Mutating a nanobody that binds a bacterial cytidine deaminase

The target is cytidine deaminase from bacteria, possibly one domain of it, with this sequence: MIERFEPLLEAARAVTGEFPLSPDGLSAGGVGAAILTAGGNVYTGICIDVSCGIGFCAEHAAIAEMLKHRETQIVAVVAVCEEGVLPPCGRCREFMMQIDRRNADAEVMVAEDTVVKLGSLLPFYWNG
The binder is a nanobody, and residues in both chains are numbered sequentially as shown; it starts as: EVQLVESGGGLVQAGGSLRLSCVASGITIGNRFAAWYRQPPGNERDWVATIHRGQTYYADSVKGRFTVSRDNAKNTLYLQMNSLEPEDTATYYCWDGANNIWGQGTLVTVSS

A model of the two together, with the target as the first chain:
């Protein structure tokens, strides 16, 4: 456990909790995410697991709220499910990189004992 | 330069109460993501409590006994510690998450 990430983990855990949607087999909230910005703010989100390419990751929801408040620079991000810490999917890695090039230096928790920079998870993003 | 300075530590009897303060300079605490940690003698630093806007979170070991709060007029973060136990003996640190800046710490000793 990396202790300095415990506050951000707790913020993500606080929004995590899978619940069913209609119809059967669709759900939301199985993954929760928390993003800490350079401005000192935390934004959280939950995943939406629906069909037809509509659903999105918990990080997408957190990012949308961050952008609503006109912040673009991320310093740390974590996502969790009931089983533990999850690394971001490739779409979330791209999303964070495309928002602000400084996000290459954002710390990403990929396991309970492992934090890496976003740039090492996406060394070549769509335009770089 | 962002600095955090803790105060209010001391020797207290088990069952007692103590309020710690963390004064910030070089930054406005506002609604920022901030936390209290503690380091028991000879052990690693442990998370205690987090505050962001109106939301607070607590480690299970302190839940119901400790309260984190802030006073923006004084640019100060507080940790109110009630029903203290000898296991709460530690150096207490405040932390600004975005800058990853720690204070120097204030020692709390709880005697049985």
């Amino acid at each position: 456990m990396i202790e300095r990430f415990e506050p951000l983990l707790e913020a993500a855990r606080a929004v995590t909790g899978e619940f069913p949607l209609s119809p059967d087999g669709l759900s939301a909230g199985g993954v929760g995410a928390a993003i800490l910005t350079a401005g000192g703010n935390v934004y959280t989100g939950i995943c939406i697991d629906v069909s037809c390419g509509i659903g999105f990751c918990a990080e997408h929801a957190a990012i949308a709220e961050m952008l609503k408040h006109r912040e673009t620079q991320i310093v740390a991000v974590v996502a969790v499910c009931e089983e533990g810490v999850l690394p971001p999917c490739g779409r979330c890695r791209e999303f964070m990189m495309q928002i602000d090039r400084r996000n290459a230096d954002a710390e990403v928790m990929v396991a309970e004992d492992t934090v890496v920079k976003l740039g090492s998870l996406l060394p070549f993003y769509w335009n770089g | 330069e962002v600095q955090l300075v803790e105060s209010g530590g001391g020797l207290v009897q088990a069952g007692g109460s103590l309020r710690l303060s963390c004064v910030a300079s070089g930054i406005t605490i506002g609604n920022r993501f901030a936390a209290w940690y503690r380091q028991p003698p000879g052990n690693e630093r442990d998370w205690v409590a987090t505050i962001h806007r109106g939301q607070t979170y607590y480690a299970d070991s302190v839940k119901g006994r400790f309260t984190v709060s802030r006073d923006n007029a004084k640019n100060t973060l507080y940790l109110q510690m009630n029903s203290l136990e000898p296991e709460d003996t530690a150096t207490y640190y405040c932390w600004d998450g975005a800058n990853n800046i720690w204070g120097q710490g204030t020692l709390v000793t709880v005697s049985s």
Every structure and outcome below is computed, a model's prediction that no experiment has yet checked.

Problem: Evaluate the effect of N31Y + F33M + N100Y on the affinity of the binder for the target. N31 and F33 are in CDR1, N100 is in CDR3, and the template is the starting design.

Solution: Predicted affinity decreases, by a large margin. In the template, F33 packs against the target's P7, L8, L36 and V42, and its backbone hydrogen-bonds with the backbone of the target's G40. N31 only grazes the target's N41, and N100 only grazes its R4. For this candidate the model finds no placement it trusts, so no new contacts can be described. M33 is still hydrophobic but lacks the aromatic ring, which may matter; with three mutations together, the blame cannot be assigned. The template stays as it is.

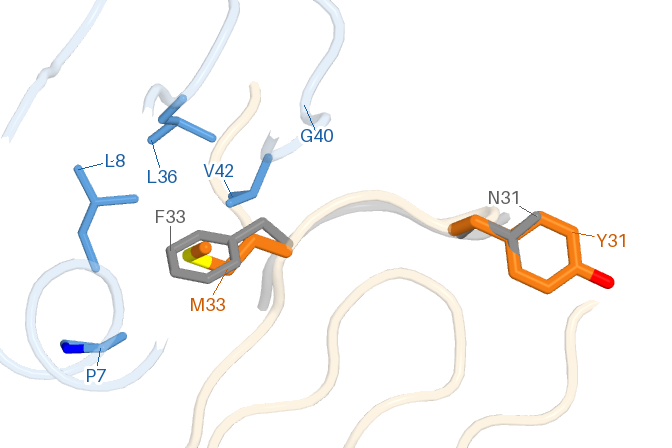
F33M and N31Y laid onto the earlier design's pose, with the old side chains in gray, the new ones in orange and the target's P7, L8, L36, G40 and V42 in blue. Throughout, dashed lines are the polar contacts of just the one model drawn; the text counts only contacts that most of the models share.

Problem: For binding to the target, is the F33T + H52N + R53L variant an upgrade or a downgrade? F33 is in CDR1; H52 and R53 are in CDR2.

Solution: A downgrade, and a large one by prediction. F33 has the hydrophobic contacts just described. H52 packs on the target's N41 and V42, and both H52 and R53 reach the backbone of V42 with side-chain hydrogen bonds. The candidate again has no reliable modelled position. T33 is smaller and more polar than F33, so it probably fills the greasy patch around P7 and L36 less well, though the two CDR2 mutations may share the cost. The template is unchanged.

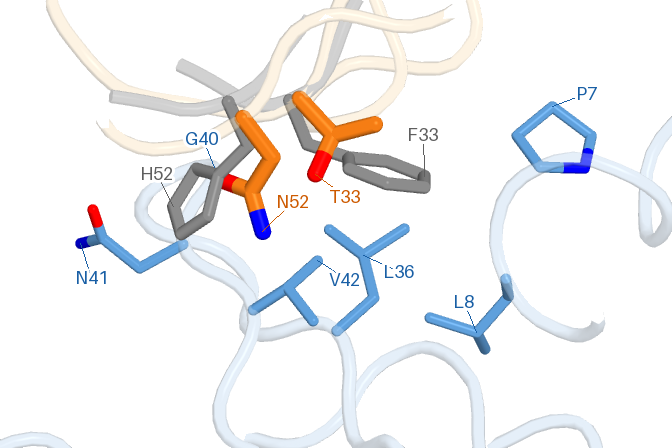
F33T and H52N laid onto the earlier design's pose, with the target's P7, L8, L36, G40, N41 and V42.

Problem: Which direction does binding move with N99L, a single mutation in CDR3?

Solution: Upward, in the model's estimate. N99 makes no lasting contact with the target, and neither does L99. The gain therefore has no visible explanation at the interface. It might come from the shape or stability of the loop itself, but the contacts cannot show that. N99L is carried forward into the template.

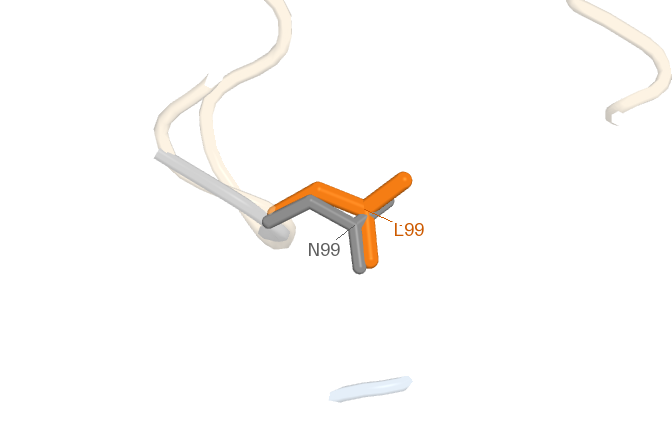
N99L in CDR3, where no target residue is close enough to be drawn.

Problem: Does the G54D variant represent an improvement in binding to the target? G54 is in CDR2.

Solution: No; predicted binding is neither better nor worse. Neither G54 nor D54 has a steady partner on the target, so the added negative charge appears to have little to act on. Elsewhere, the binder's framework residue Y37 picks up packing against the target's R4, but this brings no discernible benefit. The template keeps G54.

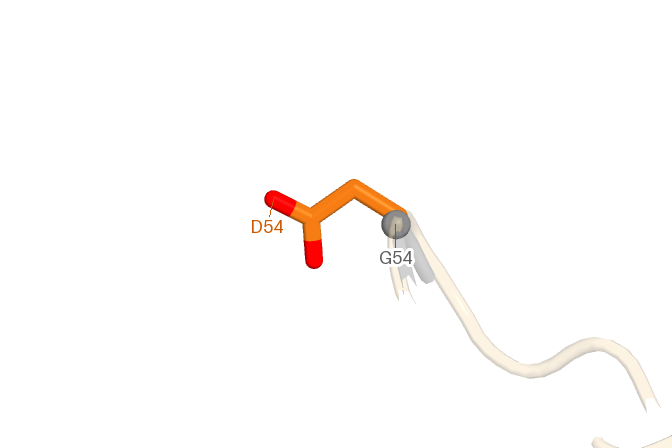
G54D in CDR2, where no target residue is close enough to be drawn.

Problem: Evaluate the effect of F33L + A34T, two neighboring CDR1 mutations, on the affinity of the binder for the target.

Solution: Predicted affinity increases. L33 still packs on the target's P7, L36 and V42 and keeps the backbone-to-backbone hydrogen bond with G40; only the contact with L8 goes. Position 34 touches nothing steadily before or after. H52 loses its packing on the target's N41 and its hydrogen bond to the backbone of V42, yet the candidate still comes out ahead. A plausible reading is that a smaller hydrophobic side chain suits this patch, but the pair was tried together, so A34T may contribute too. Both mutations join the template.

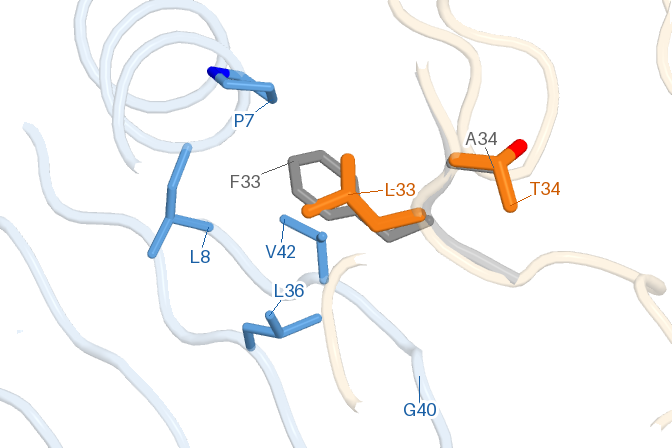
F33L and A34T in CDR1, with the target's P7, L8, L36, G40 and V42.

Problem: For binding to the target, is the N100D variant an upgrade or a downgrade? N100 is in CDR3.

Solution: Neither; the model sees a sideways move. N100 only brushes the target's R4, and D100 does the same. A negative charge near an arginine could in principle attract it, but no salt bridge appears in the model, and the contact stays as faint as before. The template retains N100.

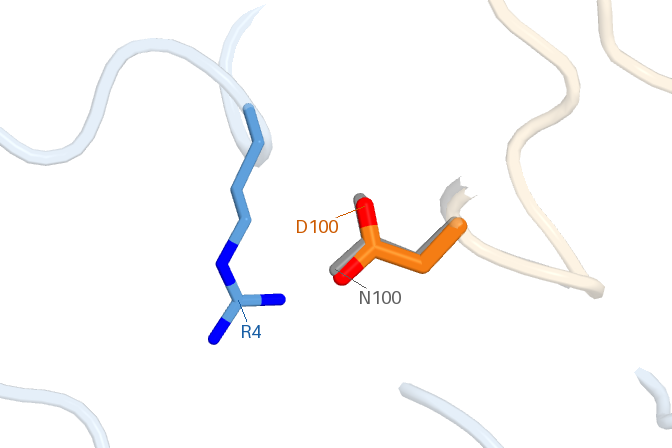
N100D in CDR3, with the target's R4.

Problem: Which direction does binding move with N31K + Y57W, one mutation in CDR1 and one in CDR2?

Solution: Downward, according to the prediction. Y57 packs on the target's E10, A11 and A14, whereas W57 keeps only E10. Position 31 merely skims the target's G40 and N41 with either residue. Some contacts are gained elsewhere: H52 packs on N41 again and recovers its hydrogen bond to the backbone of V42, and A98 packs on A38. They do not make up the difference. The larger W57 may fit poorly beside the two small alanines, though K31 cannot be ruled out as a cause. The template stays put.

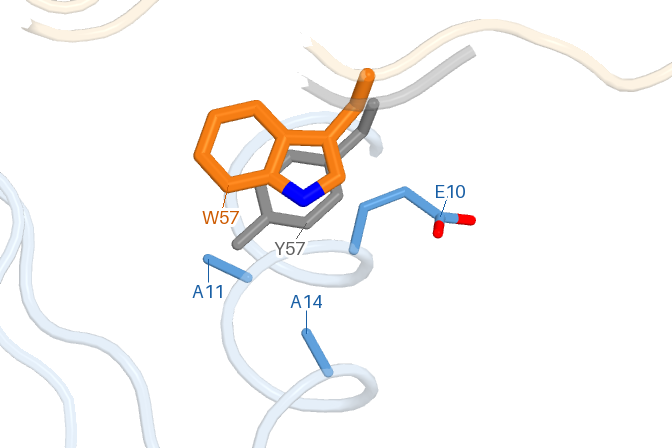
Y57W in CDR2, with the target's E10, A11 and A14.

Problem: Does the I29L + R53G + Q55N variant represent an improvement in binding to the target? I29 is in CDR1; R53 and Q55 are in CDR2.

Solution: Yes, a predicted improvement. In the current template R53 only glances against the target's N41 and Y43, and G53 gives up even that. Positions 29 and 55 have no steady contact before or after. The new template thus scarcely loses anything at the interface, but the contacts do not explain why it gains, nor which of the three mutations is responsible. All three are carried forward.

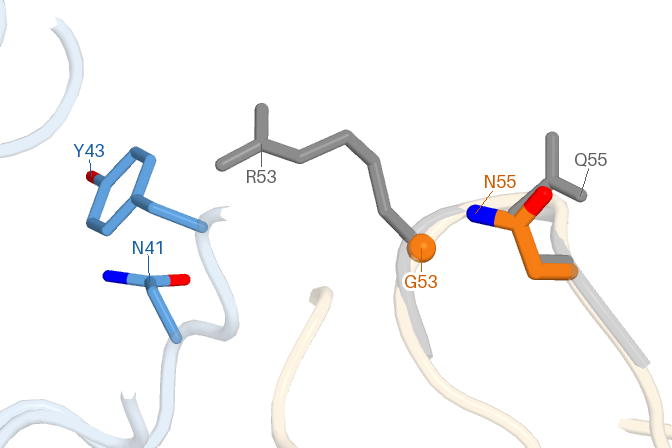
R53G and Q55N in CDR2, with the target's N41 and Y43.

Problem: Evaluate the effect of Y57L + A98Y on the affinity of the binder for the target. Y57 is in CDR2 and A98 in CDR3.

Solution: Predicted affinity decreases sharply. In the template Y57 packs on the target's E10, A11 and A14, and A98 packs on its A38. The candidate has no dependable modelled pose. L57 gives up an aromatic ring, while Y98 puts a much bulkier side chain where a small one sat; either change could be harmful, and this pairing does not separate them. The template is kept.

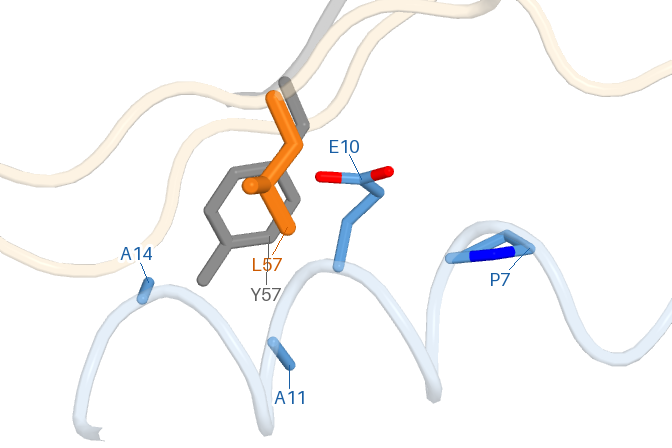
Y57L in CDR2, with the target's P7, E10, A11 and A14.

Problem: For binding to the target, is the R32K variant an upgrade or a downgrade? R32 is in CDR1, and this is the only mutation.

Solution: A downgrade, by prediction. R32 packs on the target's G40, and its side chain hydrogen-bonds to the backbone of G39. K32 keeps the packing but not the hydrogen bond. Since the positive charge is preserved, charge alone seems not to be enough here; the lost hydrogen bond is the likely reason. R32 remains in the template.

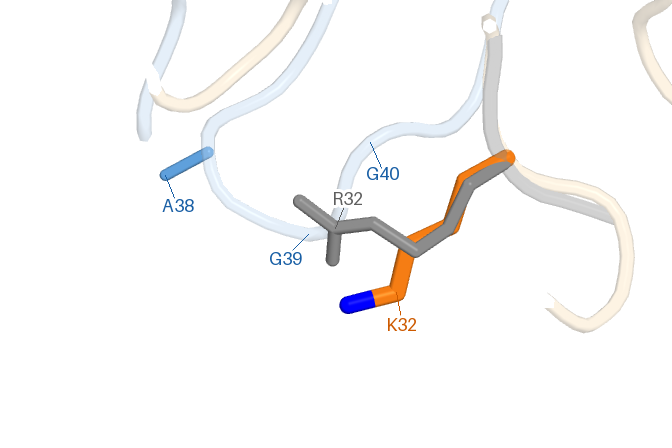
R32K in CDR1, with the target's A38, G39 and G40.

Problem: Which direction does binding move with A98L, a single mutation in CDR3?

Solution: Downward, and the predicted drop is large. A98 packs on the target's A38. With L98 the model cannot settle on where the binder sits. Because nothing else changes, the loss belongs to this position. Leucine is also hydrophobic, so its greater size is the likelier problem. The template keeps A98.

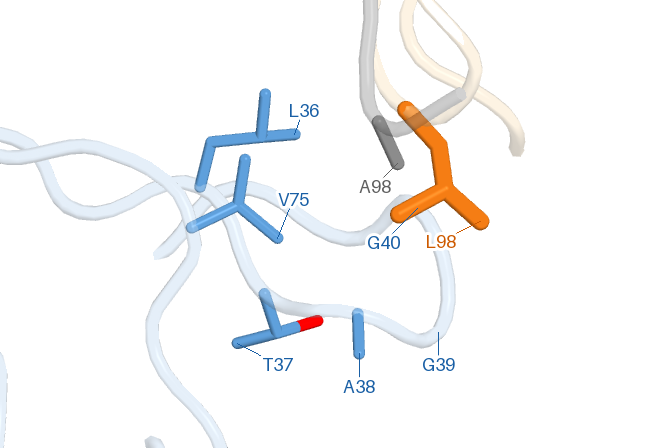
A98L in CDR3, with the target's L36, T37, A38, G39, G40 and V75.

Problem: Does the R32E variant represent an improvement in binding to the target? It is a single mutation in CDR1.

Solution: No, a regression, and a large one in the model's view. E32 still packs on the target's G40, but the hydrogen bond to the backbone of G39 is gone, as it was with K32. Elsewhere the binder's R45 forms a salt bridge with the target's E3, and the binder's D46 no longer sits close to that like-charged residue. Those changes look favorable but do not rescue the candidate. Reversing the charge at position 32 probably adds to the cost of losing the hydrogen bond. The template is unaltered.

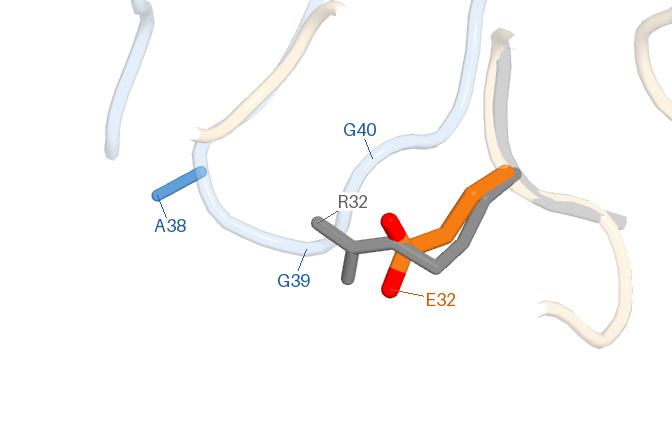
R32E in CDR1, with the target's A38, G39 and G40.

Problem: Evaluate the effect of N31Q + H52M + W95Y on the affinity of the binder for the target. The mutations fall in CDR1, CDR2 and CDR3 respectively.

Solution: Predicted affinity decreases. M52 gains packing, touching the target's P7 and A11 as well as the V42 that H52 already meets. Against that, Y95 keeps R4 but loses the contact W95 has with P7, and Y57 loses A14. Q31 skims G40 and N41 just as N31 does. The smaller aromatic surface of Y95 may be part of the reason, but the three mutations are not separated. The template stands.

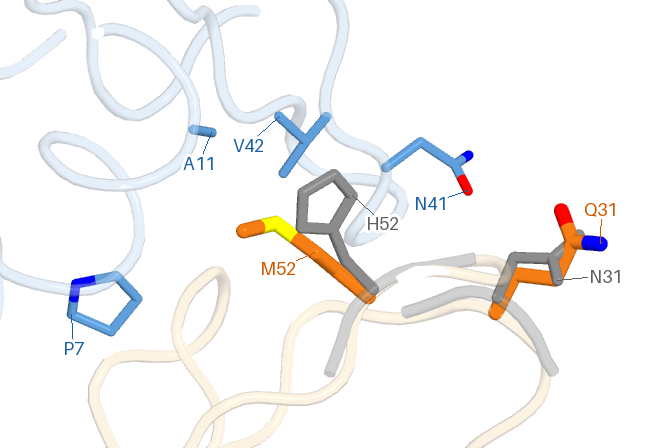
H52M and N31Q, with the target's P7, A11, N41 and V42.

Problem: For binding to the target, is the L33Q + A98I variant an upgrade or a downgrade? L33 is in CDR1 and A98 in CDR3.

Solution: A downgrade, predicted to be large. L33 packs on the target's P7, L36 and V42 and shares a backbone-to-backbone hydrogen bond with G40; A98 packs on A38. No trustworthy pose emerges for the candidate. Q33 places a polar side chain against a hydrophobic patch, and I98 adds bulk at a position where L98 alone was already costly. Both may hurt. Neither mutation enters the template.

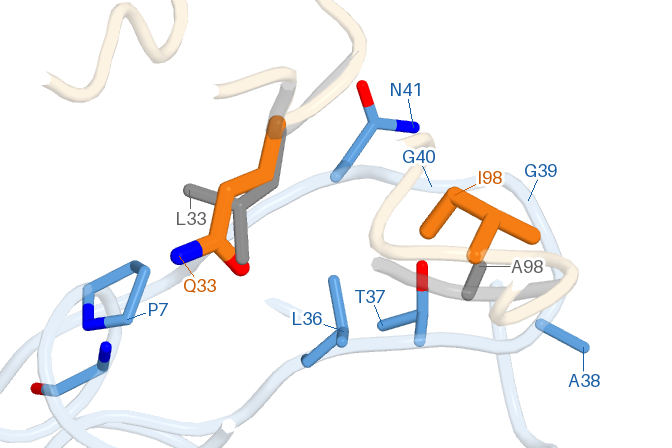
L33Q and A98I laid onto the earlier design's pose, with the target's P7, L8, L36, T37, A38, G39, G40 and N41.

Problem: Which direction does binding move with L33F + G53R + A98P? Here F33 and R53 restore the starting residues, while P98 is new.

Solution: Downward, by a wide predicted margin. The model offers no confident arrangement for this candidate, so the contacts of F33, R53 and P98 are unknown. The starting design carried F33 and R53 with a well-defined interface, which makes P98 a reasonable suspect: proline is larger than alanine and more rigid. That remains an inference, since the three came together. The template does not change.

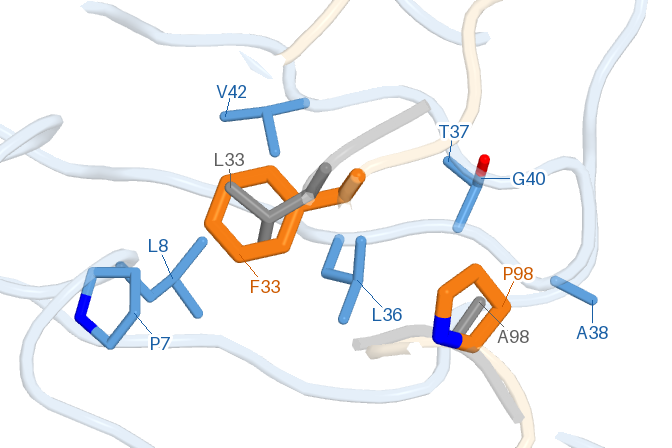
L33F and A98P, with the target's P7, L8, L36, T37, A38, G40 and V42.

Problem: Does the R32Y + A35G + H52F variant represent an improvement in binding to the target? R32 and A35 are in CDR1, H52 in CDR2.

Solution: No, a regression, with a large predicted loss. The binder sits differently on the target. Y32 now packs on P7 and L36 instead of holding G39 and G40, and F52 packs on R4, F5, L36, V75, A76 and E107. A35 had only a faint contact with P7, and G35 has none. The many new contacts of F52 do not compensate. Loss of the arginine's hydrogen bond may contribute, but the shifted pose blurs any single cause. The template is retained.

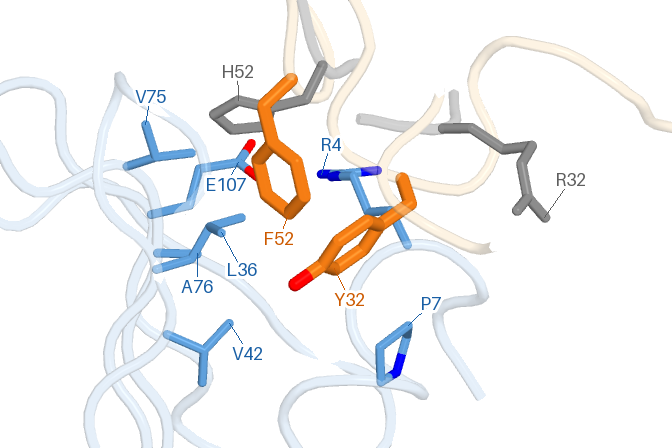
H52F and R32Y, with the old binder laid onto the new pose and the target's R4, P7, L36, V42, V75, A76 and E107.

Problem: Evaluate the effect of N31Y + R32N, two adjacent CDR1 mutations, on the affinity of the binder for the target.

Solution: Predicted affinity decreases greatly. R32 holds the backbone of the target's G39 and packs on G40, while N31 barely meets G40 and N41. The candidate's position on the target is left unresolved. N32 is shorter than arginine and uncharged, so it probably cannot replace what R32 does, though Y31 may add to the harm. The template keeps both original residues.

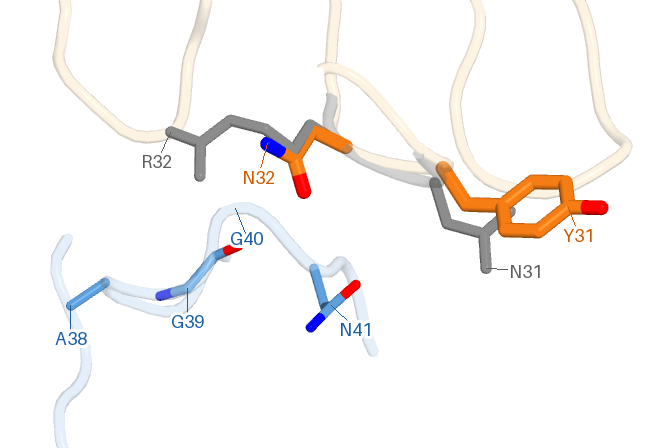
R32N and N31Y laid onto the earlier design's pose, with the target's A38, G39, G40 and N41.

Problem: For binding to the target, is the H52Y variant an upgrade or a downgrade? It is a single mutation in CDR2.

Solution: Neither; it is a sideways move in the prediction. H52 packs on the target's V42; Y52 keeps that contact and adds A11. The extra packing brings no discernible gain, and the contacts do not say why. The template keeps H52.

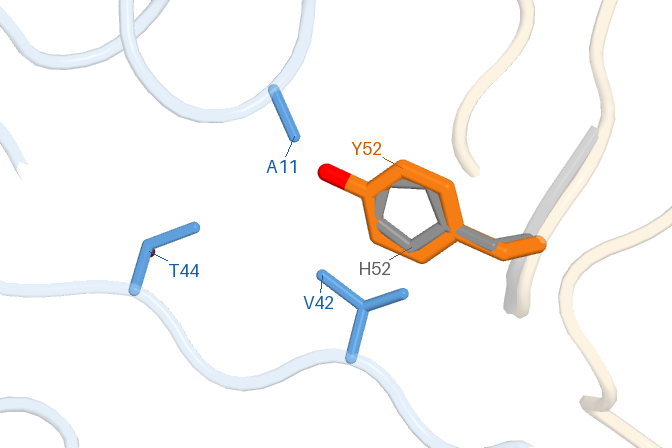
H52Y in CDR2, with the target's A11, V42 and T44.

The best design is therefore the template as it now stands: the starting nanobody with I29L, F33L, A34T, R53G, Q55N and N99L. Its predicted binding is far stronger than that of the start, and its modelled interface is confident. Its sequence is: EVQLVESGGGLVQAGGSLRLSCVASGITLGNRLTAWYRQPPGNERDWVATIHGGNTYYADSVKGRFTVSRDNAKNTLYLQMNSLEPEDTATYYCWDGALNIWGQGTLVTVSS

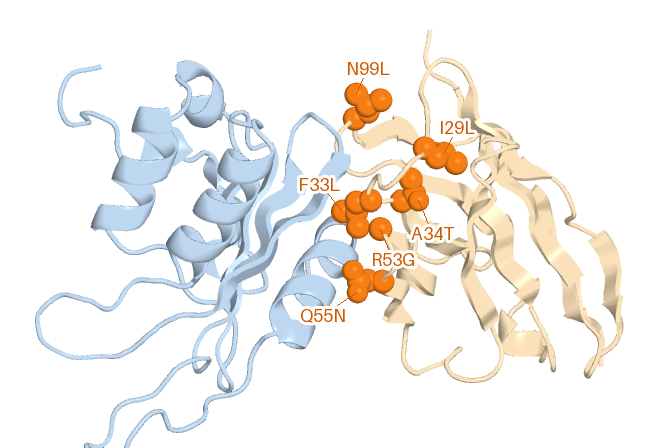
The whole final complex, with the target in pale blue, the binder in pale orange and the side chains that differ from the start as orange spheres.

What does this target want from a binder? The predictions favor arginine at position 32, where it hydrogen-bonds to the backbone of the target's G39: lysine alone costs affinity, glutamate alone costs more, and the candidates with tyrosine or asparagine there also fail. At position 33 they favor a hydrophobic side chain against P7, L36 and V42. Leucine appears in the improved design, while threonine, glutamine and methionine appear only in failed combinations, so the preference is likely but not isolated.

Position 98 calls for something small beside A38. Leucine alone is very costly, and tyrosine, isoleucine and proline all occur in candidates that fare badly. At positions 57 and 95 the tyrosine and tryptophan already present look worth keeping, since every candidate that replaces them is worse, though always alongside other mutations. Position 52 is more forgiving: tyrosine matches histidine, and more packing there has not meant better binding.

Finally, some gains come from residues that do not touch the target. N99L helps by itself, and the group I29L + R53G + Q55N helps as a set, for reasons the contacts leave open. The predictions favor protecting R32, A98 and the hydrophobic patch at 33, avoiding bulk at 98 and a negative charge at 32, and treating positions outside the contact surface as worth testing too.